User: The target is a flavodoxin-like fold domain-containing protein from Bacillales.

Target sequence: MNMAKVLYITAHPHDETVSYSMATAKAFIESYKEANPSDEVVHIDLYKENIPHIDADVFAGWGKLQSGAGFDTLSAEEQAKVARLNELSDQFVSADKYVFVSPLWNFSFPPVLKAYIDSVAVAGKTFKYTEQGPVGLLTDKKKLSHPSTWRILL

Starting minibinder sequence: SDEVFARVFRWKDKEGNPITAVILMDPEGDIIIFIFRRKKDDKDKKKRTVTIRMDGEEFEIEV

This is the structural model for those sequences.
């Protein structure tokens, strides 16, 4: 049974009534669901989700775990952030398809999308697939700037 | 009449599964990125396409 999991990841402060890209993506997701009724589509709205930054608590929690400490020995804040980062990365690797919607500000993504990409680009968990897969495409400016099929779609 | 720009990248993962990425940019500079992987042992031999309509233009994407 070929049931796919699709992550619909939005990093846009406006909804589909204001943003063309949000409206387009919503229409695509609705059409996708109609054509693929057995597939799972999970919407991750980055402006509504808890997306931890990689900060001192995260480094401290990871450092303790790397030295052999049990998860239960981490501080409450370290536990919450590390657990949430694990949830995000596990969710990301479990999917087959990804749809990202984002404005581009100052030739870069909004901070919340960067935080999400940092969460899912955890070493040893996603990097084997992201270097030549979804996250690698999002983080490699050469691939995003490469001219390819622009004229065909005009 | 505003323009929509699109770029298509195609490659294979380490297991040989085809991956297609389509990047669309709307007139406001917003980006939509579609990334699809097709597994090699998919017994569904029928080609699957999805249609995206953006600013009066239609894009057909093989998934």
């Amino acid at each position: 049974m070929n049931m796919a999991k699709v992550l619909y990841i939005t990093a846009h402060p406006h909804d589909e009534t204001v943003s063309y890209s949000m409206a387009t993506a919503k229409a695509f997701i609705e059409s996708y669901k109609e054509a693929n009724p057995s597939d799972e589509v999970v919407h991750i709205d980055l402006y509504k989700e808890n997306i931890p930054h990689i900060d001192a608590d995260v480094f401290a929690g990871w450092g303790k775990l790397q030295s052999g400490a049990g998860f239960d020995t981490l501080s409450a804040e370290e536990q919450a952030k590390v657990a949430r980062l694990n949830e995000l990365s596990d969710q990301f690797v479990s999917a087959d398809k990804y749809v990202f919607v984002s404005p581009l500000w100052n030739f870069s993504f909004p901070p919340v999308l960067k935080a999400y990409i940092d969460s899912v680009a955890v070493a040893g968990k996603t990097f084997k697939y992201t270097e030549q897969g979804p996250v690698g495409l999002l983080t490699d400016k050469k691939k995003l700037s490469h001219p390819s099929t622009w004229r065909i779609l005009l | 009449s505003d323009e929509v720009f699109a770029r298509v990248f195609r490659w294979k993962d380490k297991e040989g599964n085809p991956i297609t990425a389509v990047i669309l940019m709307d007139p406001e500079g917003d980006i939509i990125i579609f990334i699809f992987r097709r597994k090699k042992d998919d017994k569904d031999k029928k080609k699957r396409t999805v249609t995206i309509r953006m600013d009066g233009e239609e894009f057909e994407i093989e998934v």

All structures and effects on binding discussed here are computed predictions rather than measurements.

What does the binder edit E57→I do?

Reply: It ranks about the same as the starting design, which remains the running best. Position 57 lies in the binder's fifth strand, and neither glutamate nor isoleucine keeps a steady contact with the target there. Elsewhere, binder I23 takes over from W11 in touching target L137.

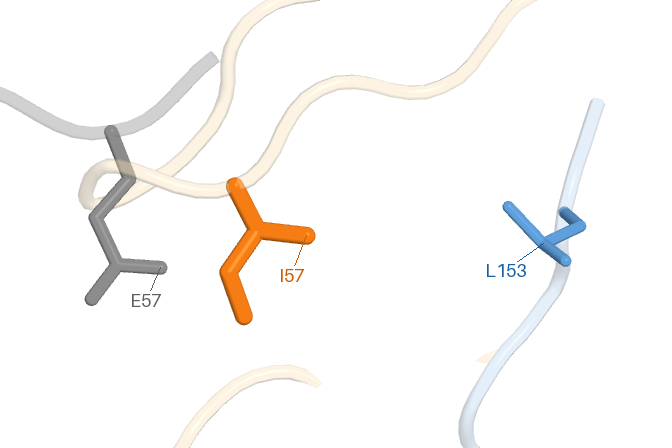
Binder edit E57→I is shown with target L153, with the old side chain in gray, the new one in orange and the target in blue. Throughout, dashed lines are the polar contacts of just the one model drawn; the text counts only contacts that most of the models share.

User: What about F36→M, in the third strand?

Reply: This variant ranks far better and becomes the running best. Methionine lies against target F28 and K97, as phenylalanine does, but the binder shifts. The backbone of binder R37 gains a hydrogen bond to target K97, and binder V50 reaches target S31 and Y32. Binder W11 loses its packing against target Q132 and L137, and binder D30 its hydrogen bond to target S19. A flexible side chain may let the strand settle better than a rigid ring allows.

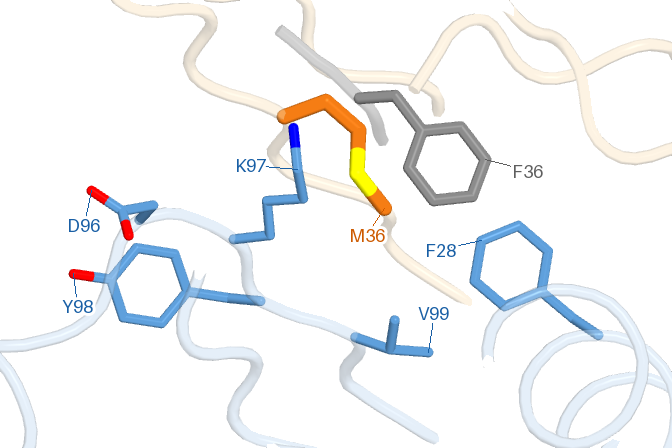
Binder edit F36→M is shown with target F28, D96, K97, Y98 and V99.

User: With M36 carried forward, how does K14→P fare?

Reply: It ranks level with the running best and is not kept. Lysine in this binder loop has no lasting target contact, and proline only grazes target K128 and Q132. The pose moves, bringing binder F5, F9 and W11 against target W150, K143 and Q132 respectively, with no predicted benefit.

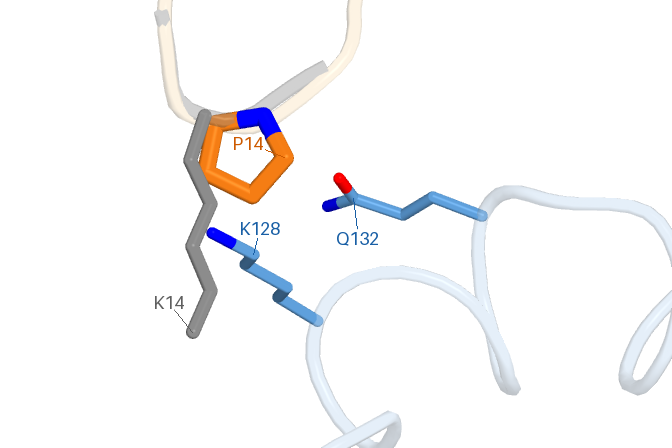
Binder edit K14→P is shown with target K128 and Q132, with the old binder laid onto the new pose.

User: And R7→N, I33→T and M36→L together?

Reply: They rank far worse, and the binder can no longer be placed reliably. In the running best, binder R7 has no steady contact, I33 pairs backbones with target F100 and rests against it, and M36 meets target F28 and K97. Threonine offers less nonpolar surface, and branched leucine may fit less easily than methionine, but the edits' effects cannot be separated.

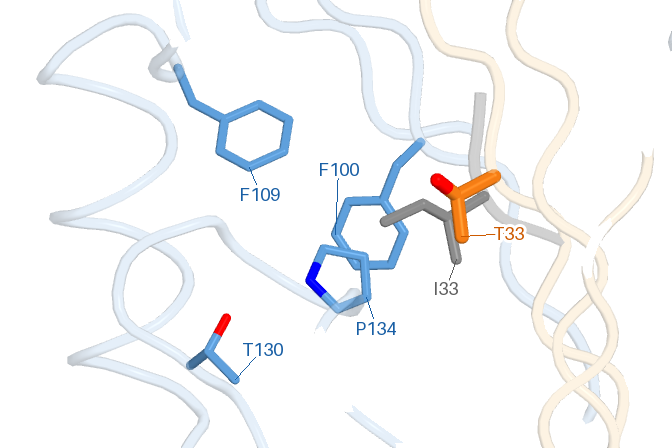
Binder edit I33→T is shown with target F100, F109, T130 and P134.

User: What happens with A6→I, I31→K and I61→A?

Reply: This set is expected to hurt greatly, and it yields no trustworthy pose. Beforehand, binder I31 pairs backbones with target S102 and touches L104, while binder I61 leans on target F28. Binder A6 has no stable target partner. Putting a charge beside target L104 or withdrawing packing from F28 could each be costly.

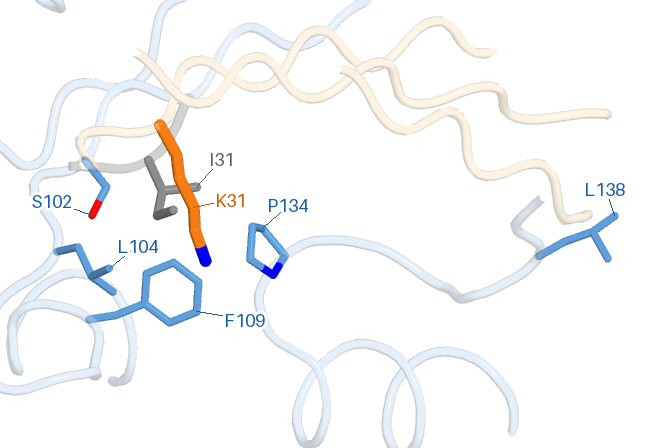
Binder edit I31→K is shown with target S102, L104, F109, P134 and L138.

User: How do F5→L, F9→L and E60→Q compare?

Reply: They rank about the same, so the running best stands. Binder positions 5 and 60 have no steady contact before or after. In the first strand, F9 brushes target L137, whereas L9 sits against target P147. As the pose shifts, binder W11 gains target R151, and binder V50 leaves target S31 and Y32.

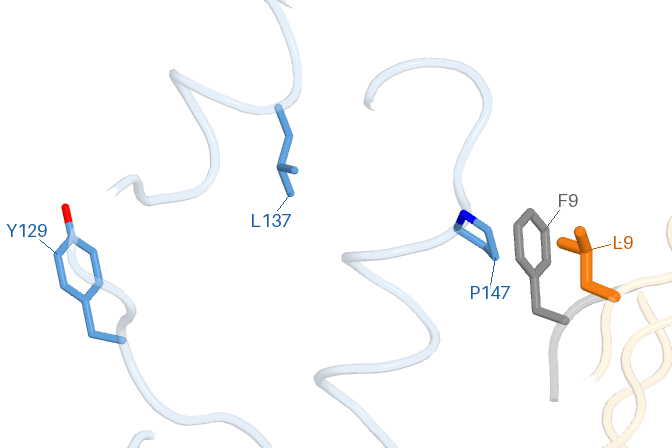
Binder edit F9→L is shown with target Y129, L137 and P147.

User: What about I31→L, M54→L and D55→M?

Reply: This variant ranks better, and all three edits join M36 in the running best. Binder L31 keeps the backbone pairing with target S102 and the contact with L104, and also reaches F109. In the fourth strand, L54 covers target Y20 and T24, as methionine does. Loop residue 55 trades a backbone hydrogen bond to target Y20 for packing against it. The pose shifts, and binder D26 loses its bond to the backbone of target S21. Added nonpolar contact with aromatic residues plausibly explains the gain, though no single edit can be credited.

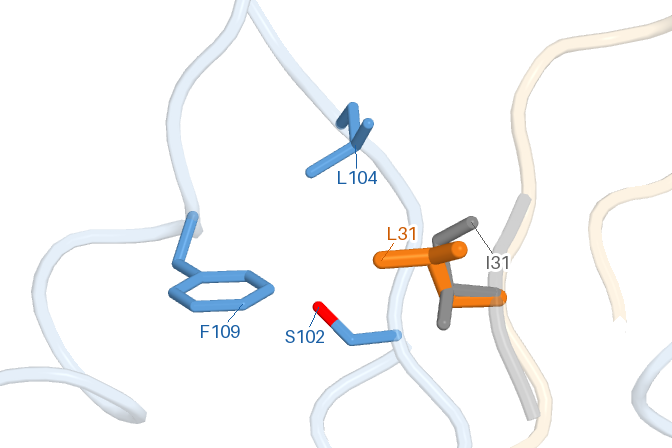
Binder edit I31→L is shown with target S102, L104 and F109, with the old binder laid onto the new pose.

User: What do K46→P, V50→I and R53→T do?

Reply: They leave the ranking essentially unchanged and are not adopted. In a shifted pose, the larger I50 adds target S31 to valine's contacts with F28 and Y32. Binder T53 makes a backbone hydrogen bond to target T24, which R53 only skims. Loop position 46 has no steady contact either way.

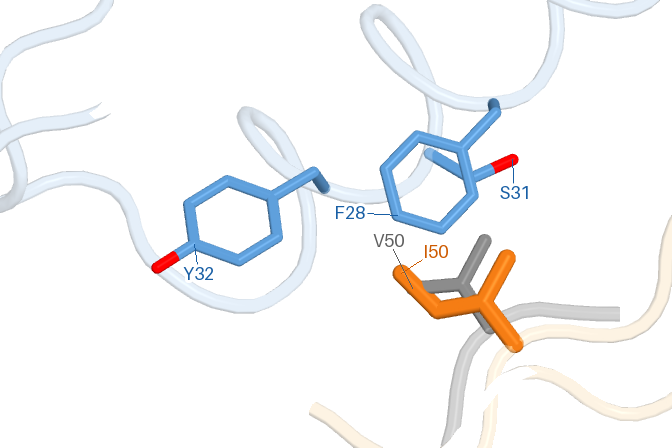
Binder edit V50→I is shown with target F28, S31 and Y32.

User: And K14→P with R48→Q and R53→T?

Reply: The variant ranks alongside the running best, which stays. Binder P14 meets target Y129, where lysine has no partner, Q48 preserves arginine's hydrogen bond to target N36, and T53 again bonds to target T24. With the pose shifted, binder G29 pairs backbones with target L104, while binder V50 loses target Y32.

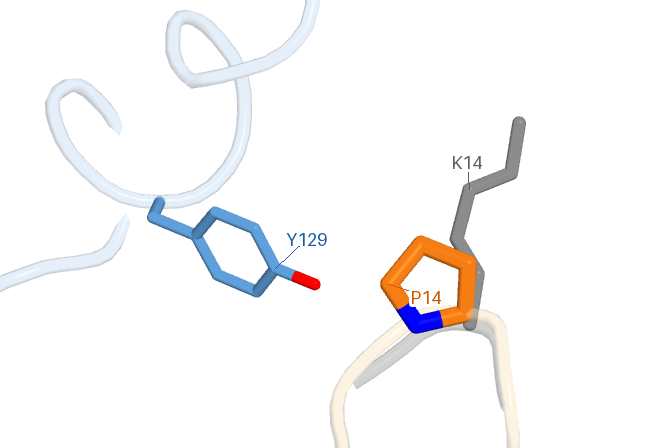
Binder edit K14→P is shown with target Y129, with the old binder laid onto the new pose.

User: How does D2→N fare?

Reply: It is expected neither to help nor to hurt, and is set aside. Neither residue engages the target from this loop. The pose shifts and the backbone bond between binder G29 and target L104 appears again, still without an advantage.

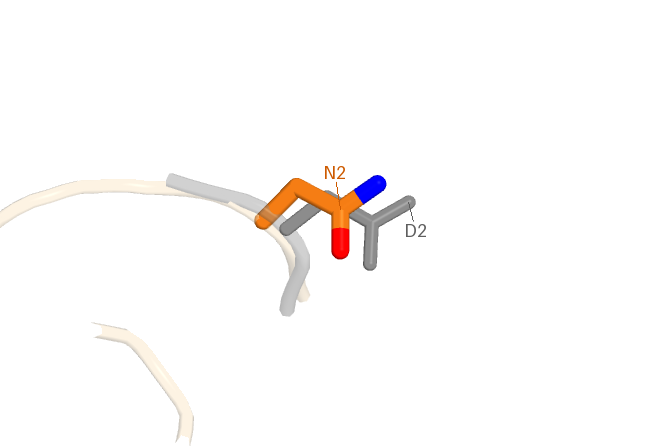
Binder edit D2→N is shown, with no target residue close enough to be drawn.

User: What about E28→S, G29→A and D30→Q?

Reply: These rank far worse, with no dependable placement of the binder. In the running best, binder D30 hydrogen-bonds to target H12 and S19 and nestles against S21 and P103. Binder G29 lightly touches target S102, P103 and L104, and binder E28 grazes target Y20. Longer, neutral glutamine may miss aspartate's bonds, or alanine may crowd the start of the third strand, but neither is tested alone.

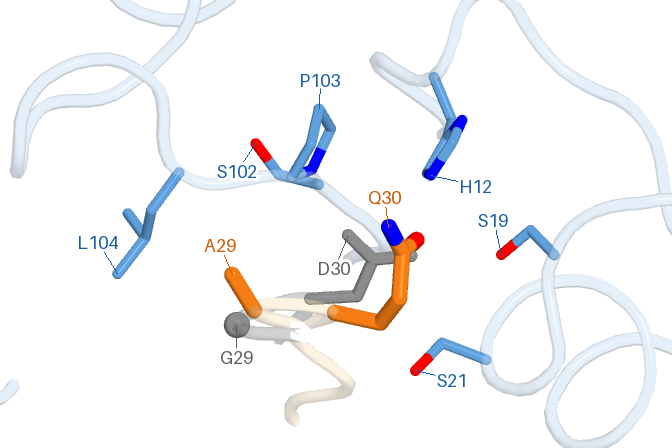
Binder edits D30→Q and G29→A are shown with target H12, S19, S21, S102, P103 and L104, with the variant laid onto the earlier design's pose.

User: What comes of W11→S, I33→L and R48→T?

Reply: The combination is expected to hurt badly, and its pose is uncertain. Before the edits, binder W11 only brushes target D140, I33 pairs with and packs against target F100, and R48 hydrogen-bonds to target N36. Leucine favors strands less than isoleucine does, and threonine may be too short to reach N36. Losing tryptophan could also disturb the binder's own fold.

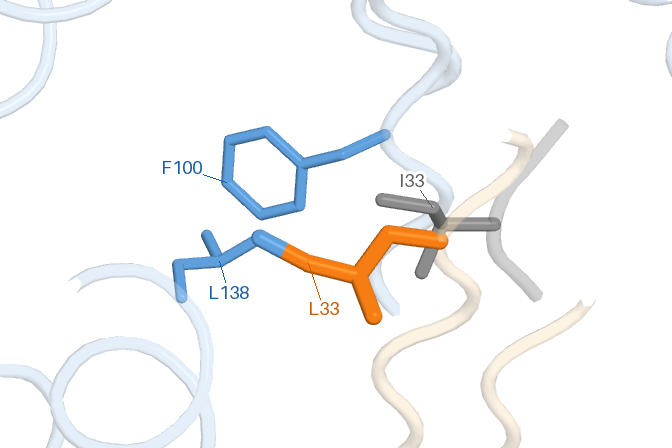
Binder edit I33→L is shown with target F100 and L138.

User: And K12→L?

Reply: It ranks about the same and is not carried forward. Lysine in the first strand just reaches target D140, while leucine has no steady partner. The shifted binder brings W11 against target R151 and I35 against target W150, to no evident benefit.

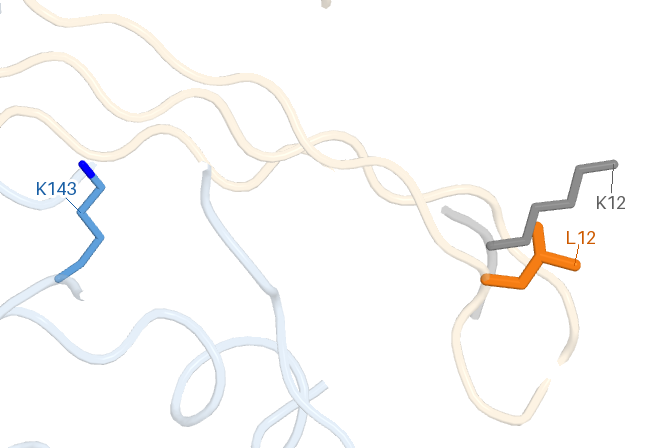
Binder edit K12→L is shown with target K143.

User: What does K47→P do?

Reply: The ranking holds steady, and so does the running best. This binder loop position lacks a lasting target contact with either residue. Proline seems tolerated, although the pose moves and binder V50 loses target Y32.

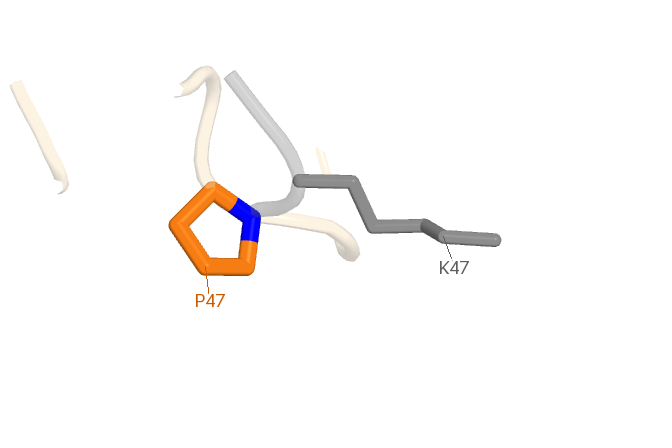
Binder edit K47→P is shown, with no target residue near enough to be drawn.

User: How about F34→N, R48→K and I52→L?

Reply: This variant ranks far worse. Binder N34 still meets target F28 and V99, L52 still meets target T24 and F28, and K48 bonds to the backbone of target A35 in place of N36. In the shifted pose, binder D30 replaces D26 in bonding to target S21, binder I35 gains target F100, and binder V63 loses target F28. A small polar amide is probably a poor substitute for phenylalanine on this nonpolar patch, though the other edits may contribute.

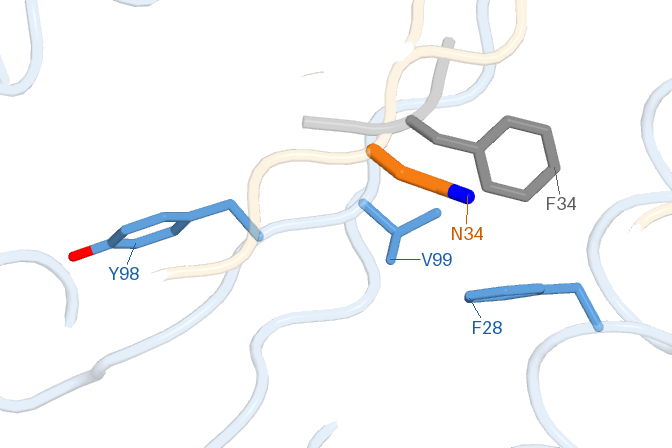
Binder edit F34→N is shown with target F28, Y98 and V99.

User: What happens with P18→L?

Reply: It is expected to hurt a great deal. Neither residue at this second-strand position has a steady target contact, so direct contacts do not explain the result. The pose shifts and binder R37 loses its backbone hydrogen bond to target K97, suggesting that proline may help maintain the binder's shape.

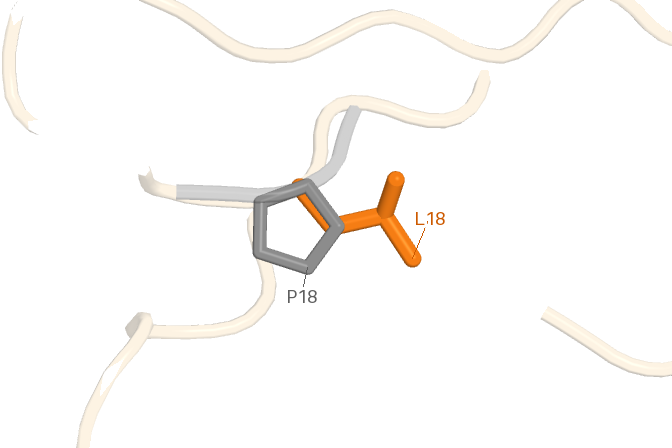
Binder edit P18→L is shown with the old binder laid onto the new pose and no target residue close enough to be drawn.

User: And D13→Y, M36→Y and R37→N?

Reply: Together they rank far worse and give no reliable pose. In the running best, binder D13 has no steady contact, M36 lies against target F28 and K97, and R37 hydrogen-bonds to target A95, D96 and K97. Tyrosine restores a ring where methionine outranks phenylalanine, and asparagine lacks arginine's reach toward the backbone of A95. Either could unsettle this end of the third strand.

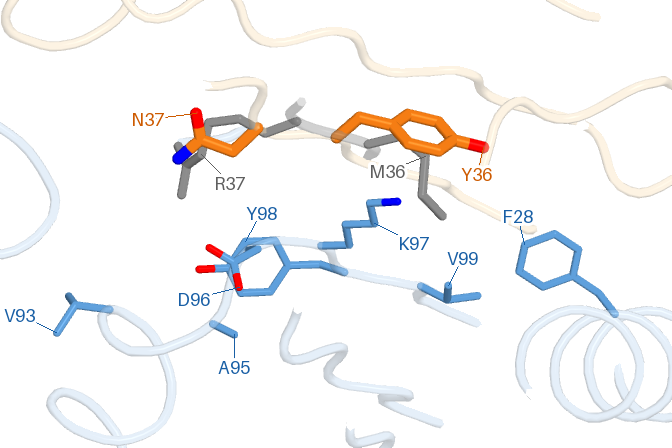
Binder edits R37→N and M36→Y are shown with target F28, V93 and A95 through V99.

User: How do D2→N, F9→M and R48→K fare?

Reply: They rank on a par with the running best and are not kept. Binder positions 2 and 9 have no stable contact before or after. K48 retains the bond to target N36 and adds the backbone of A35, while binder V50 slips off target Y32 as the pose moves. Lysine's tolerance here suggests that the earlier drop with R48→K owes more to F34→N or I52→L.

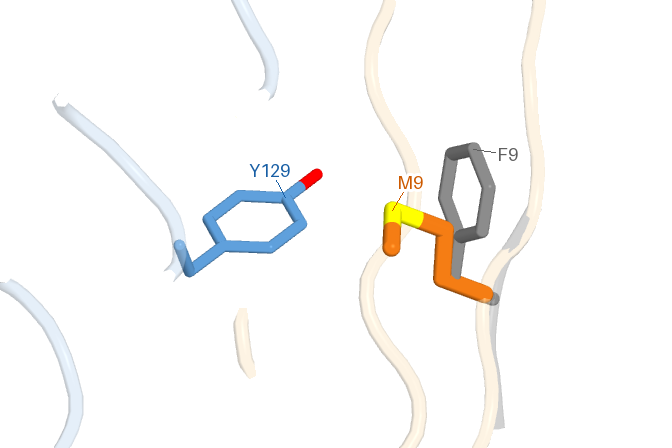
Binder edit F9→M is shown with target Y129, with the old binder laid onto the new pose.

User: What about L31→V, F34→Y and M55→L?

Reply: The variant ranks far worse, and its position on the target is unresolved. Beforehand, binder L31 packs against target L104 and F109, F34 against target F28 and V99, and M55 against target Y20. Valine may fall short of F109, tyrosine may bury a hydroxyl among nonpolar groups, and leucine may fit Y20 less well. Which matters most is unknown.

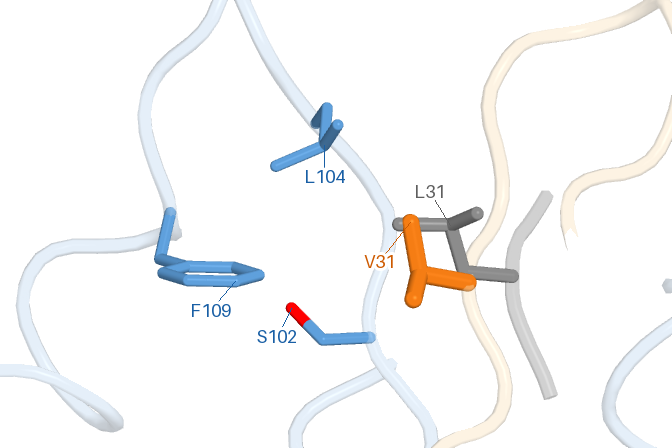
Binder edit L31→V is shown with target S102, L104 and F109.

User: Which design is best overall?

Reply: The design carrying F36→M, I31→L, M54→L and D55→M. It ranks far better than the start, and its interface is predicted with confidence.

Final sequence: SDEVFARVFRWKDKEGNPITAVILMDPEGDLIIFIMRRKKDDKDKKKRTVTIRLMGEEFEIEV

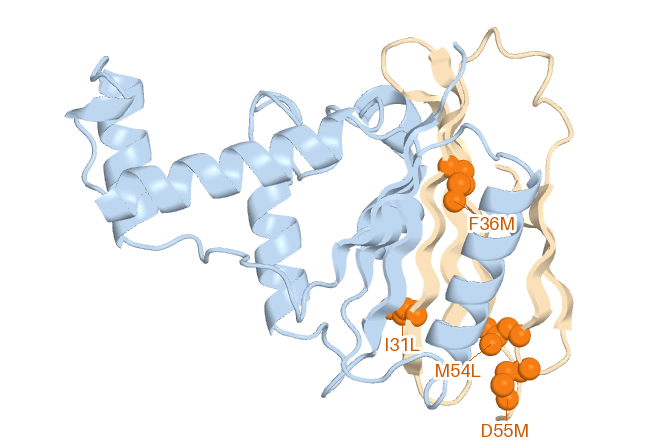
The whole final complex is shown with the target in pale blue, the binder in pale orange and the side chains that differ from the start as orange spheres.

User: What does this target want from a binder?

Reply: The predictions favor a binder strand paired with the target's own, with backbone hydrogen bonds from binder L31, I33, I35 and R37 to target S102, F100, Y98 and D96 respectively. Along it, they favor nonpolar side chains: leucine at 31 reaching target L104 and F109, isoleucines at 32, 33 and 35, phenylalanine at 34 on target F28 and V99, and flexible methionine at 36. Only methionine's benefit is isolated by a single edit.

Polar residues hold the ends in the model, with binder D30 bonding to target H12 and S19, and binder R37 to target A95. Binder V50, I52, L54, M55, I61 and V63 add nonpolar cover over the target helix bearing Y20, T24, F28 and Y32. At binder position 48, arginine, glutamine or lysine can reach target N36.

The predictions argue against an aromatic ring at binder position 36 and against replacing P18 with leucine. More tentatively, since these edits come in groups, they disfavor lysine or valine at 31, threonine or leucine at 33, polar groups at 34, leucine at 36, and disturbing G29, D30 or R37. Extra contacts from the binder's first strand and the loop after it bring no expected gain in binding.